# Side-chain choices for a minibinder against ribosomal protein L7ae

How should a small helical protein cover a surface that mixes greasy side chains with charged ones? Burying nonpolar groups is usually favorable, but taking water away from a charge carries a cost. This site on 50S ribosomal protein L7ae from Bacillota poses that problem, with leucines, alanines and a phenylalanine lying among arginines and lysines.

Target sequence: MTSREQIGNLLGLACRARKTVCGDFAAVSHLKKRTVPMLFLARDGGDDNVEKYRRLAERKSIRVIDIFTKEELGRAVGKTQNVVVLLTDAGFARAIEKAMRAMDKGGN

Starting binder, 77 residues: SEEKERLRDLLFEVALTLAQVSLEAFRRPDAPGAEEFHRKIHRLIREYLRLFRDVQRGADPEAVRRGAAAIFRALAQ

The two are predicted to dock like this:
Amino acid sequence: MTSREQIGNLLGLACRARKTVCGDFAAVSHLKKRTVPMLFLARDGGDDNVEKYRRLAERKSIRVIDIFTKEELGRAVGKTQNVVVLLTDAGFARAIEKAMRAMDKGGN
Amino acid sequence: SEEKERLRDLLFEVALTLAQVSLEAFRRPDAPGAEEFHRKIHRLIREYLRLFRDVQRGADPEAVRRGAAAIFRALAQ
Repeated sequence: MTSREQIGNLLGLACRARKTVCGDFAAVSHLKKRTVPMLFLARDGGDDNVEKYRRLAERKSIRVIDIFTKEELGRAVGKTQNVVVLLTDAGFARAIEKAMRAMDKGGN
Repeated sequence: SEEKERLRDLLFEVALTLAQVSLEAFRRPDAPGAEEFHRKIHRLIREYLRLFRDVQRGADPEAVRRGAAAIFRALAQ
């Protein structure tokens, strides 16, 4: 299982645990009230949406994971497509960060 | 600490195993016994999250290891 597959599977598990917020309206509403440890953003999600969430994430110091397309994100959370997924749990976020580090190679 | 990091590595393996098994349950919602299996997976996810919090709070390493082993045993059933 590749690190990329591991990350997708961990996101799917978090969704089953109800530790995700999916979709643009829900994500914006959630972020108005509270922060999250991690945000998944589709790399092909459209310029306006991508810019909006990158600015929000920078202001709140939220880790952005942008390695997936909207089709791949949708598949991970049981939908056809999805542009944004907020991850609300630190335990899943820590596991995903570990898998991201393994994917980055060189450990530098 | 080193012990805390070893526990986190163990819990990473638990999370990966749960994620893989959960993917199969997610794909077949109508299979015979699916409801009971989904309940089992949700219970084990809650146990995993509790163990993660326990490590952050400095819980007894052996209690955490026993909890992780119990999750692996339940997944083997």

Every verdict on binding comes from a prediction about the interface, so structures and outcomes alike are computed rather than measured. Each candidate is compared with the parent sequence, meaning the best design up to that point.

## L16W

If L16W is the only difference from the parent sequence, does predicted binding stay the same?

Result: No, it decreases. Leu16, on the binder's first helix, rests against target Gln6 and Leu10. With tryptophan there, the binder cannot be placed reliably, so the new contacts are unknown. The double ring may be too large for the space.

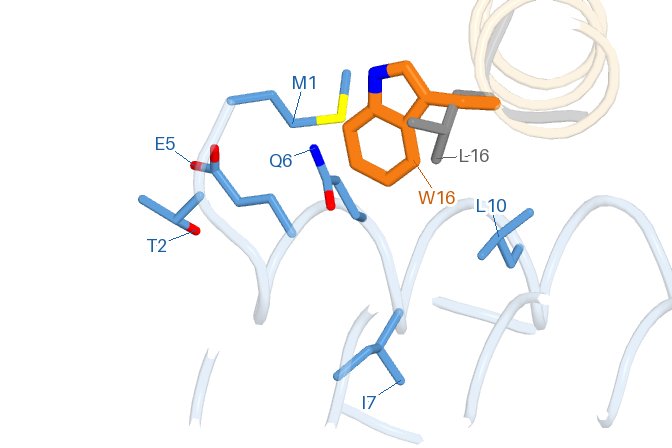
L16W overlaid on the parent pose near target Gln6 and Leu10, with the old side chain gray, the new one orange and target residues blue. Throughout, dashed lines are the polar contacts of just the one model drawn; a bond that most other predictions lack is treated as absent in the text.

## F26R

Would dropping F26R from the panel mean missing a better predicted binder?

Result: No, predicted binding declines sharply. Binder Phe26, on the first helix, lies against target Arg16 and Gly78, and the candidate has no dependable bound model. Arginine plausibly sacrifices the ring's packing while bringing a positive charge up to Arg16.

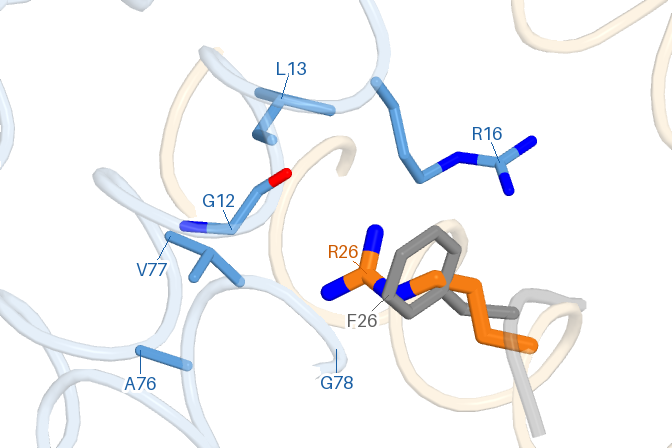
F26R overlaid on the parent pose, with target Leu13, Arg16 and Gly78.

## L49W

If L49W goes into the binder, is the modelled complex more or less stable?

Result: Much less stable. Leu49, on the binder's second helix, contacts target Phe92. No clear binding arrangement emerges with tryptophan, which suggests that a broad, rigid ring fits poorly here despite being hydrophobic.

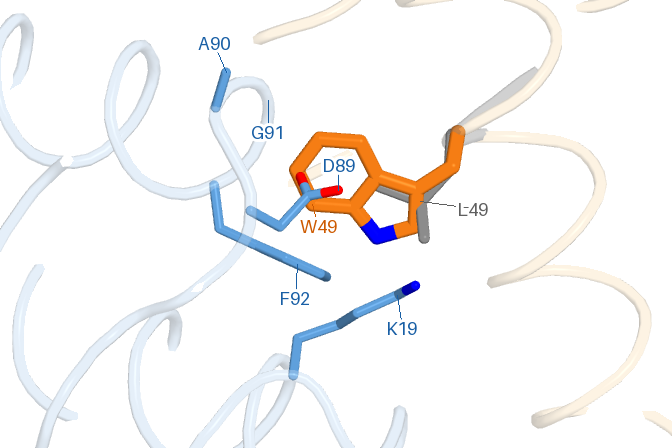
L49W overlaid on the parent pose, with target Lys19, Asp89 and Phe92.

## A19K

Is predicted binding increased, decreased or unchanged by A19K?

Result: Greatly decreased. Binder Ala19 tucks its methyl group from the first helix against target Asn9, Leu10 and Leu13. The lysine candidate's placement is uncertain, but such a close approach probably leaves little room for a long side chain.

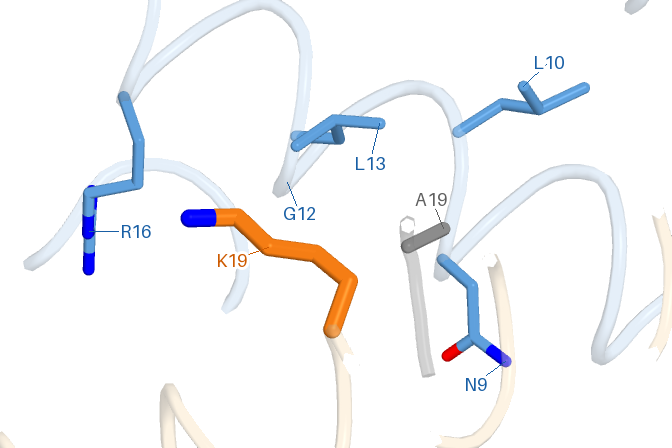
A19K with target Asn9, Leu10, Leu13 and Arg16.

## A15Q

What does A15Q do to predicted binding?

Result: It weakens it severely. Ala15, on the binder's first helix, only grazes target Leu10 and Leu13, and glutamine leaves the docking unresolved. A lightly touching residue may still need to be small, and a polar amide is a poor partner for leucines.

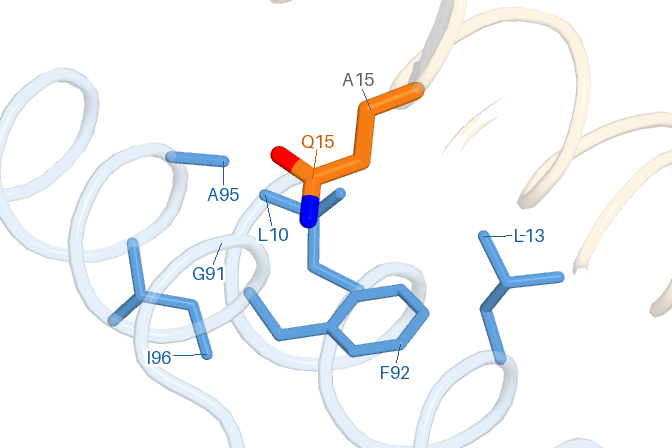
A15Q overlaid on the parent pose, with target Leu10, Leu13 and Phe92.

## F52Y

With F52Y as the only change, does predicted binding remain the same?

Result: Yes, roughly, and the mutation is not kept. Phe52, on the binder's second helix, covers target Ala90, Gly91 and Arg94. Tyrosine retains the contacts with Gly91 and Arg94, so the shared ring seems sufficient and the hydroxyl adds no evident benefit.

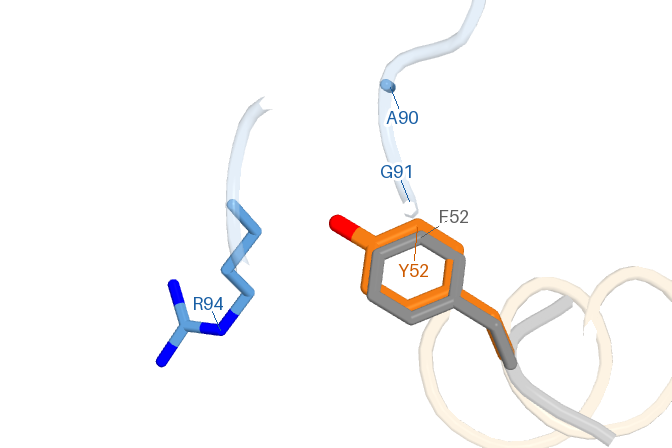
F52Y with target Ala90, Gly91 and Arg94.

## R8L

Would leaving out R8L mean missing a better predicted binder?

Result: Yes, it is predicted to bind far better, and it becomes the parent sequence. Arg8, on the binder's first helix, presses against target Arg94, putting two positive charges close together. Leucine only brushes Arg94, while binder Leu49 gains a contact with target Asp89. Since the new side chain touches so little, relief of repulsion is the likeliest explanation.

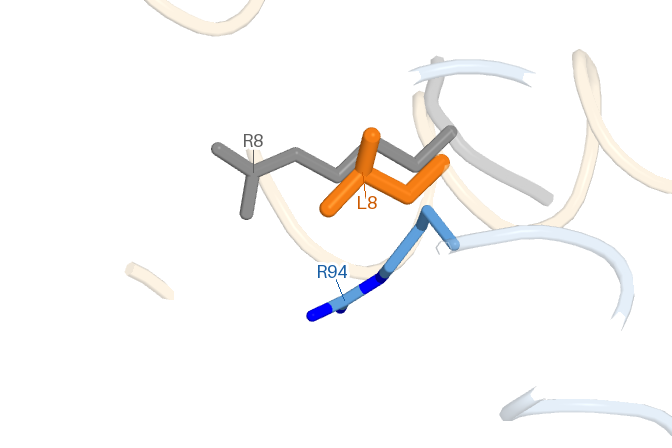
R8L with target Arg94.

## A70E

Does A70E make the modelled complex more or less stable?

Result: It is about equally stable, and the parent sequence stands. Neither alanine nor glutamate at this position on the binder's third helix holds a contact with the target. Binder Leu49 loses its contact with target Asp89, apparently at little cost.

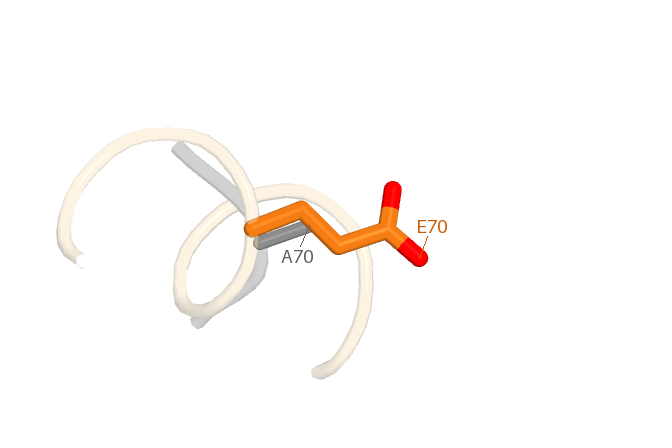
A70E, with no target residue close enough to be drawn.

## L23A

Does L23A leave predicted binding increased, decreased or unchanged?

Result: Increased, making R8L/L23A the parent sequence. On the binder's first helix, both leucine and alanine only skim target Asn9 and Arg16. Elsewhere, binder Leu18 regains contact with target Leu13, and binder Tyr48 trades a hydrogen bond to the target's Gly91 backbone for packing against Phe92. Binder Ile45 and Leu49 lose contacts with target Phe92 and Asp89, respectively. The smaller residue may let the helices settle better, but these mixed changes give no clear cause.

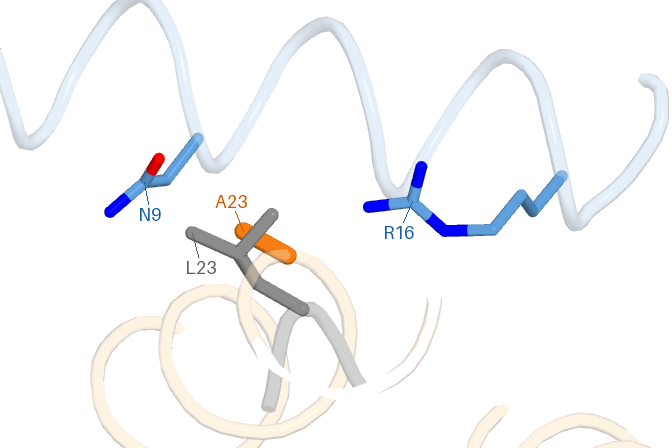
L23A with target Asn9 and Arg16.

## Q20D

What is Q20D expected to do to binding?

Result: It is expected to weaken binding. Gln20, on the binder's first helix, touches target Met1, and so does aspartate. The contacts do not explain the decline, though a shorter, charged side chain may be harder to shield from water.

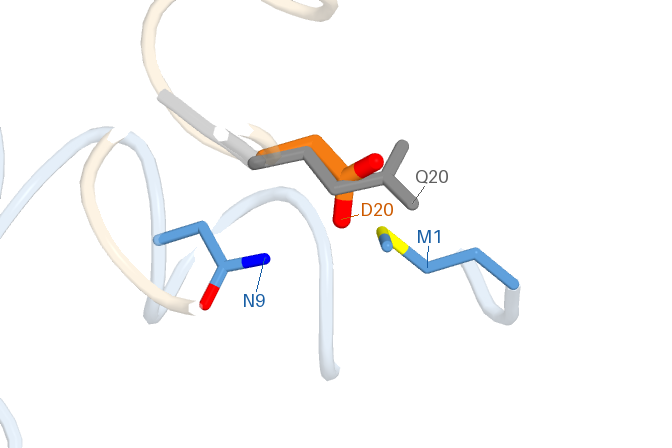
Q20D with target Met1 and Asn9.

## L49F

If a candidate differs from the parent sequence only by L49F, is predicted binding the same?

Result: No, it falls steeply. Binder Leu49 contacts target Phe92, and phenylalanine reaches Lys19 and Asp89 as well. However, binder Tyr48 loses target Phe92, and binder Phe52 loses target Ala90. Together with L49W, this suggests that an aromatic ring here crowds its neighbors, even when it touches more of the target itself.

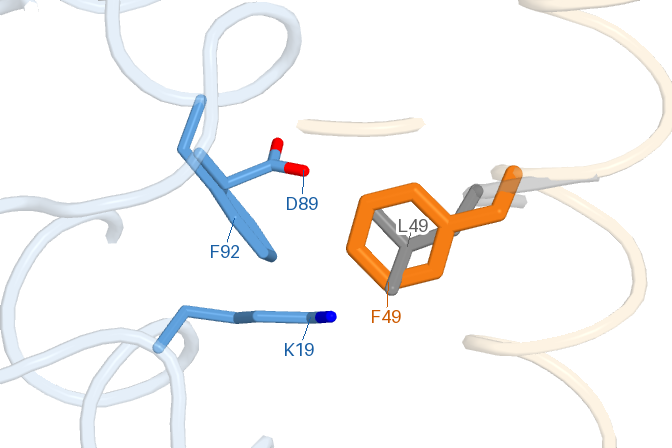
L49F with target Lys19, Asp89 and Phe92.

## H42Q

Would a panel without H42Q miss a better predicted binder?

Result: No, predicted binding is about the same, so histidine stays. His42, on the binder's second helix, leans on target Arg16, whereas glutamine hydrogen-bonds to that residue's backbone. Contacts also shuffle around binder Leu18, Ile45 and Tyr48. Either polar side chain appears to serve.

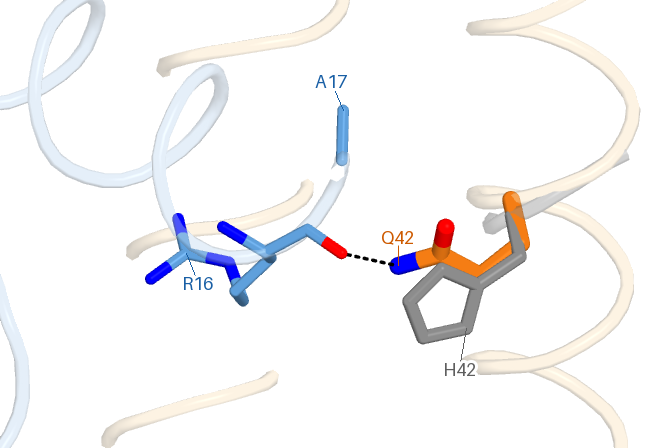
H42Q with target Arg16 and Ala17.

## A19I

With A19I in the binder, is the computed complex more or less stable?

Result: Far less stable. Isoleucine keeps alanine's contacts with target Asn9, Leu10 and Leu13 and adds Met1, but the binder shifts position. Its Leu8 and Leu16 part from target Arg94 and Leu10, respectively, and its Ser22 loses a hydrogen bond to target Arg16. Even nonpolar bulk seems to push the first helix out of place.

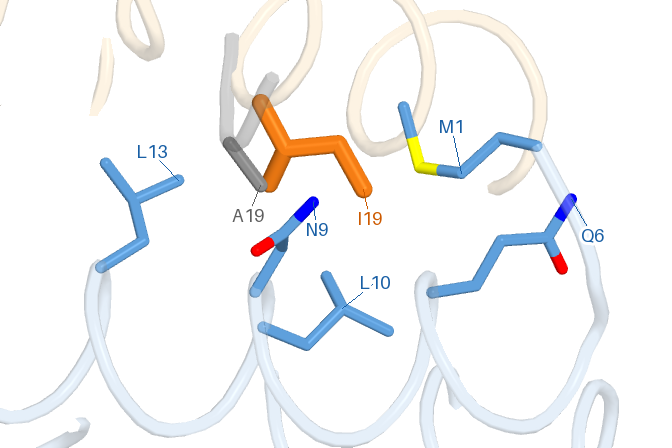
A19I with target Met1, Asn9, Leu10 and Leu13.

## L18I

How should predicted binding with L18I be classified: increased, decreased or unchanged?

Result: Sharply decreased. Both isomers reach target Leu13 from the binder's first helix. Binder Ile45 gains target Phe92, while binder Tyr48 exchanges Phe92 for the Gly91 backbone. Those shifts also accompany the harmless H42Q, so the contacts leave this loss unexplained. Isoleucine branches nearer the backbone, which may suit the helix or its packing less well.

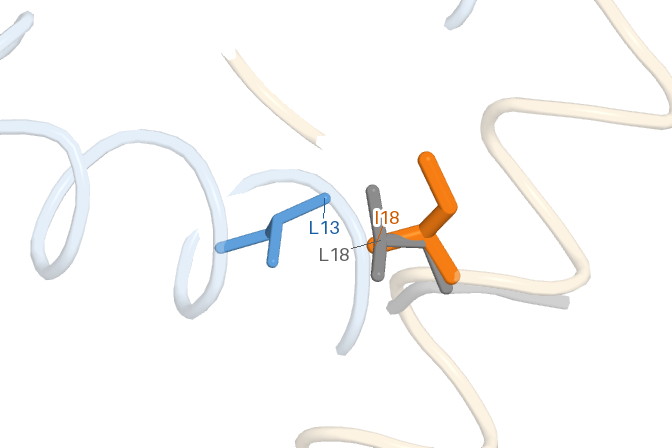
L18I with target Leu13.

## I45Q

How does I45Q affect modelled binding?

Result: It weakens it greatly. Ile45, on the binder's second helix, sits against target Leu13 and Ala17. Glutamine yields no trustworthy bound structure. Its amide would presumably give up water against nonpolar side chains that offer no hydrogen bonds in return.

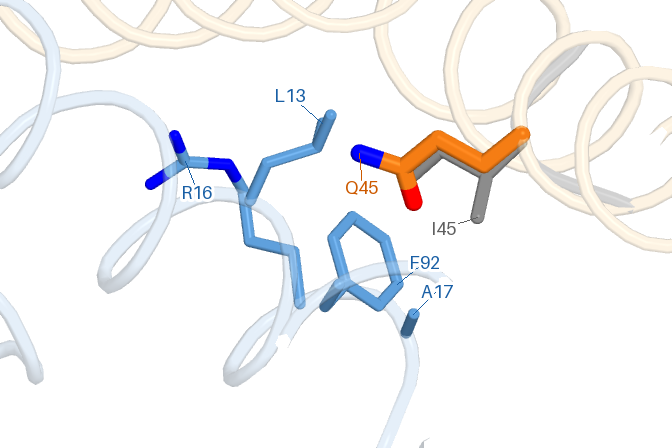
I45Q overlaid on the parent pose, with target Leu13, Ala17 and Phe92.

## G33D

Does predicted binding remain the same when G33D is the sole change?

Result: Yes, approximately, and glycine is retained. Position 33 lies in a binder loop, where neither residue makes lasting contact with the target. Binder Tyr48 stops touching target Phe92, with little apparent consequence.

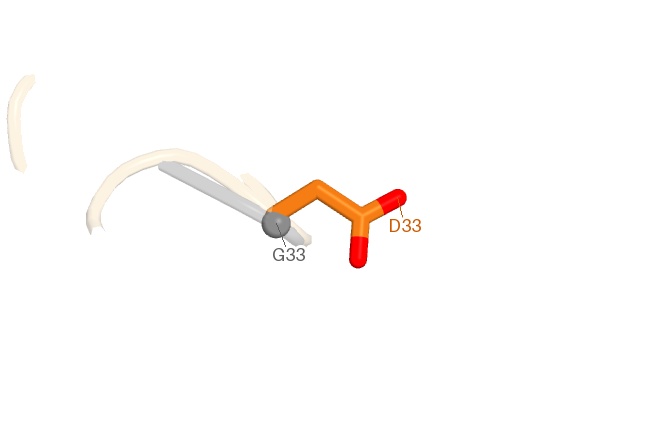
G33D, with no target residue near enough to show.

## A19E

Would setting A19E aside mean overlooking a better predicted binder?

Result: No, predicted binding is far worse. Glutamate keeps alanine's contacts with target Asn9 and Leu13 but loses Leu10. Among other rearrangements, binder Leu18 and Gln20 let go of target Leu13 and Met1, respectively. Positive, nonpolar and negative replacements all fare badly at position 19, pointing to size as the common problem.

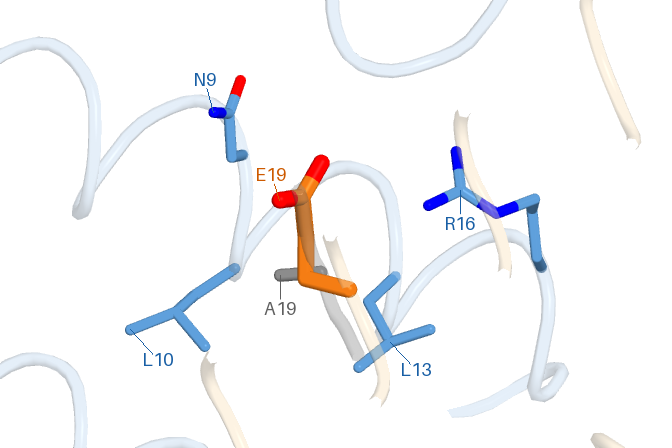
A19E with target Asn9, Leu10, Leu13 and Arg16.

## Y48R

If the binder carries Y48R, is the predicted complex more or less stable?

Result: Much less stable. Tyr48, on the binder's second helix, lies against target Phe92, and the arginine candidate cannot be positioned with confidence. Losing the aromatic ring is a likely cause, and extra positive charge near a basic surface may contribute.

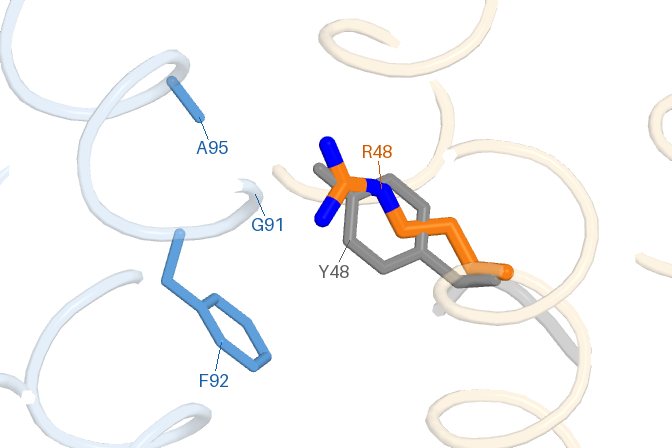
Y48R overlaid on the parent pose, with target Gly91, Phe92 and Ala95.

## F12D

Is computed binding increased, decreased or unchanged with F12D?

Result: Increased, and the mutation is carried forward. Phe12, on the binder's first helix, rests on target Ala95, Lys98 and Ala99. Aspartate instead lies against target Arg94 and Lys98 and forms salt bridges with both. Binder Tyr48 also recovers its hydrogen bond to the target's Gly91 backbone, and binder Leu49 reaches target Lys19. Charge pairing, perhaps helped by these adjustments, appears to outweigh the lost ring.

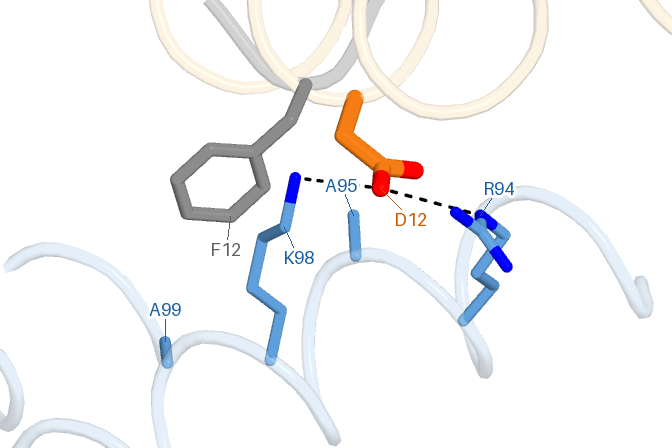
F12D with target Arg94, Ala95, Lys98 and Ala99.

## R8L/F12D/L23A

The best design overall is R8L/F12D/L23A. It is predicted to bind far better than the starting binder, and its interface is modelled with confidence.

Final sequence: SEEKERLLDLLDEVALTLAQVSAEAFRRPDAPGAEEFHRKIHRLIREYLRLFRDVQRGADPEAVRRGAAAIFRALAQ

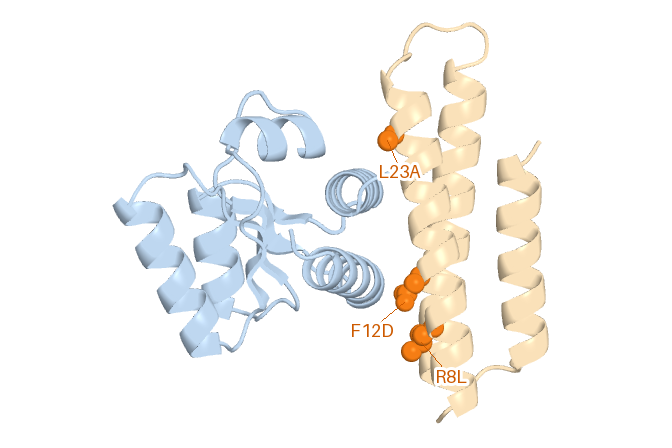
The whole final complex, with the target pale blue, the binder pale orange and the R8L/F12D/L23A side chains as orange spheres.

## What this target wants from a binder

The predictions favor acidic side chains facing target Arg94 and Lys98. Binder Glu5, Asp9 and Asp12 supply the salt bridges, and neutral leucine is much preferred to arginine at position 8. This preference for acids is local: aspartate at binder position 20 lowers predicted binding, while acids at 33 and 70, away from the interface, change little.

Around target Leu10, Leu13, Ala17 and Phe92, the predictions favor closely fitted hydrophobic packing, provided by binder Leu16, Leu18, Ala19, Ile45 and Tyr48. Alanine is the preferred residue among those tried at binder positions 15, 19 and 23. Target Arg16 is met by a hydrogen bond from binder Ser22 and by the rings of Phe26 and His42. There is some latitude at binder position 42, which accepts glutamine, and at 52, which accepts phenylalanine or tyrosine.

The predictions disfavor larger residues at binder positions 15 and 19, tryptophan at 16, isoleucine at 18, aromatic rings at 49, a polar amide at 45, and arginine in place of the rings at 26 and 48. Overall, they favor a binder that stays small where the helices approach closely, matches the shape of the nonpolar patch, and places negative charge within reach of target Arg94 and Lys98.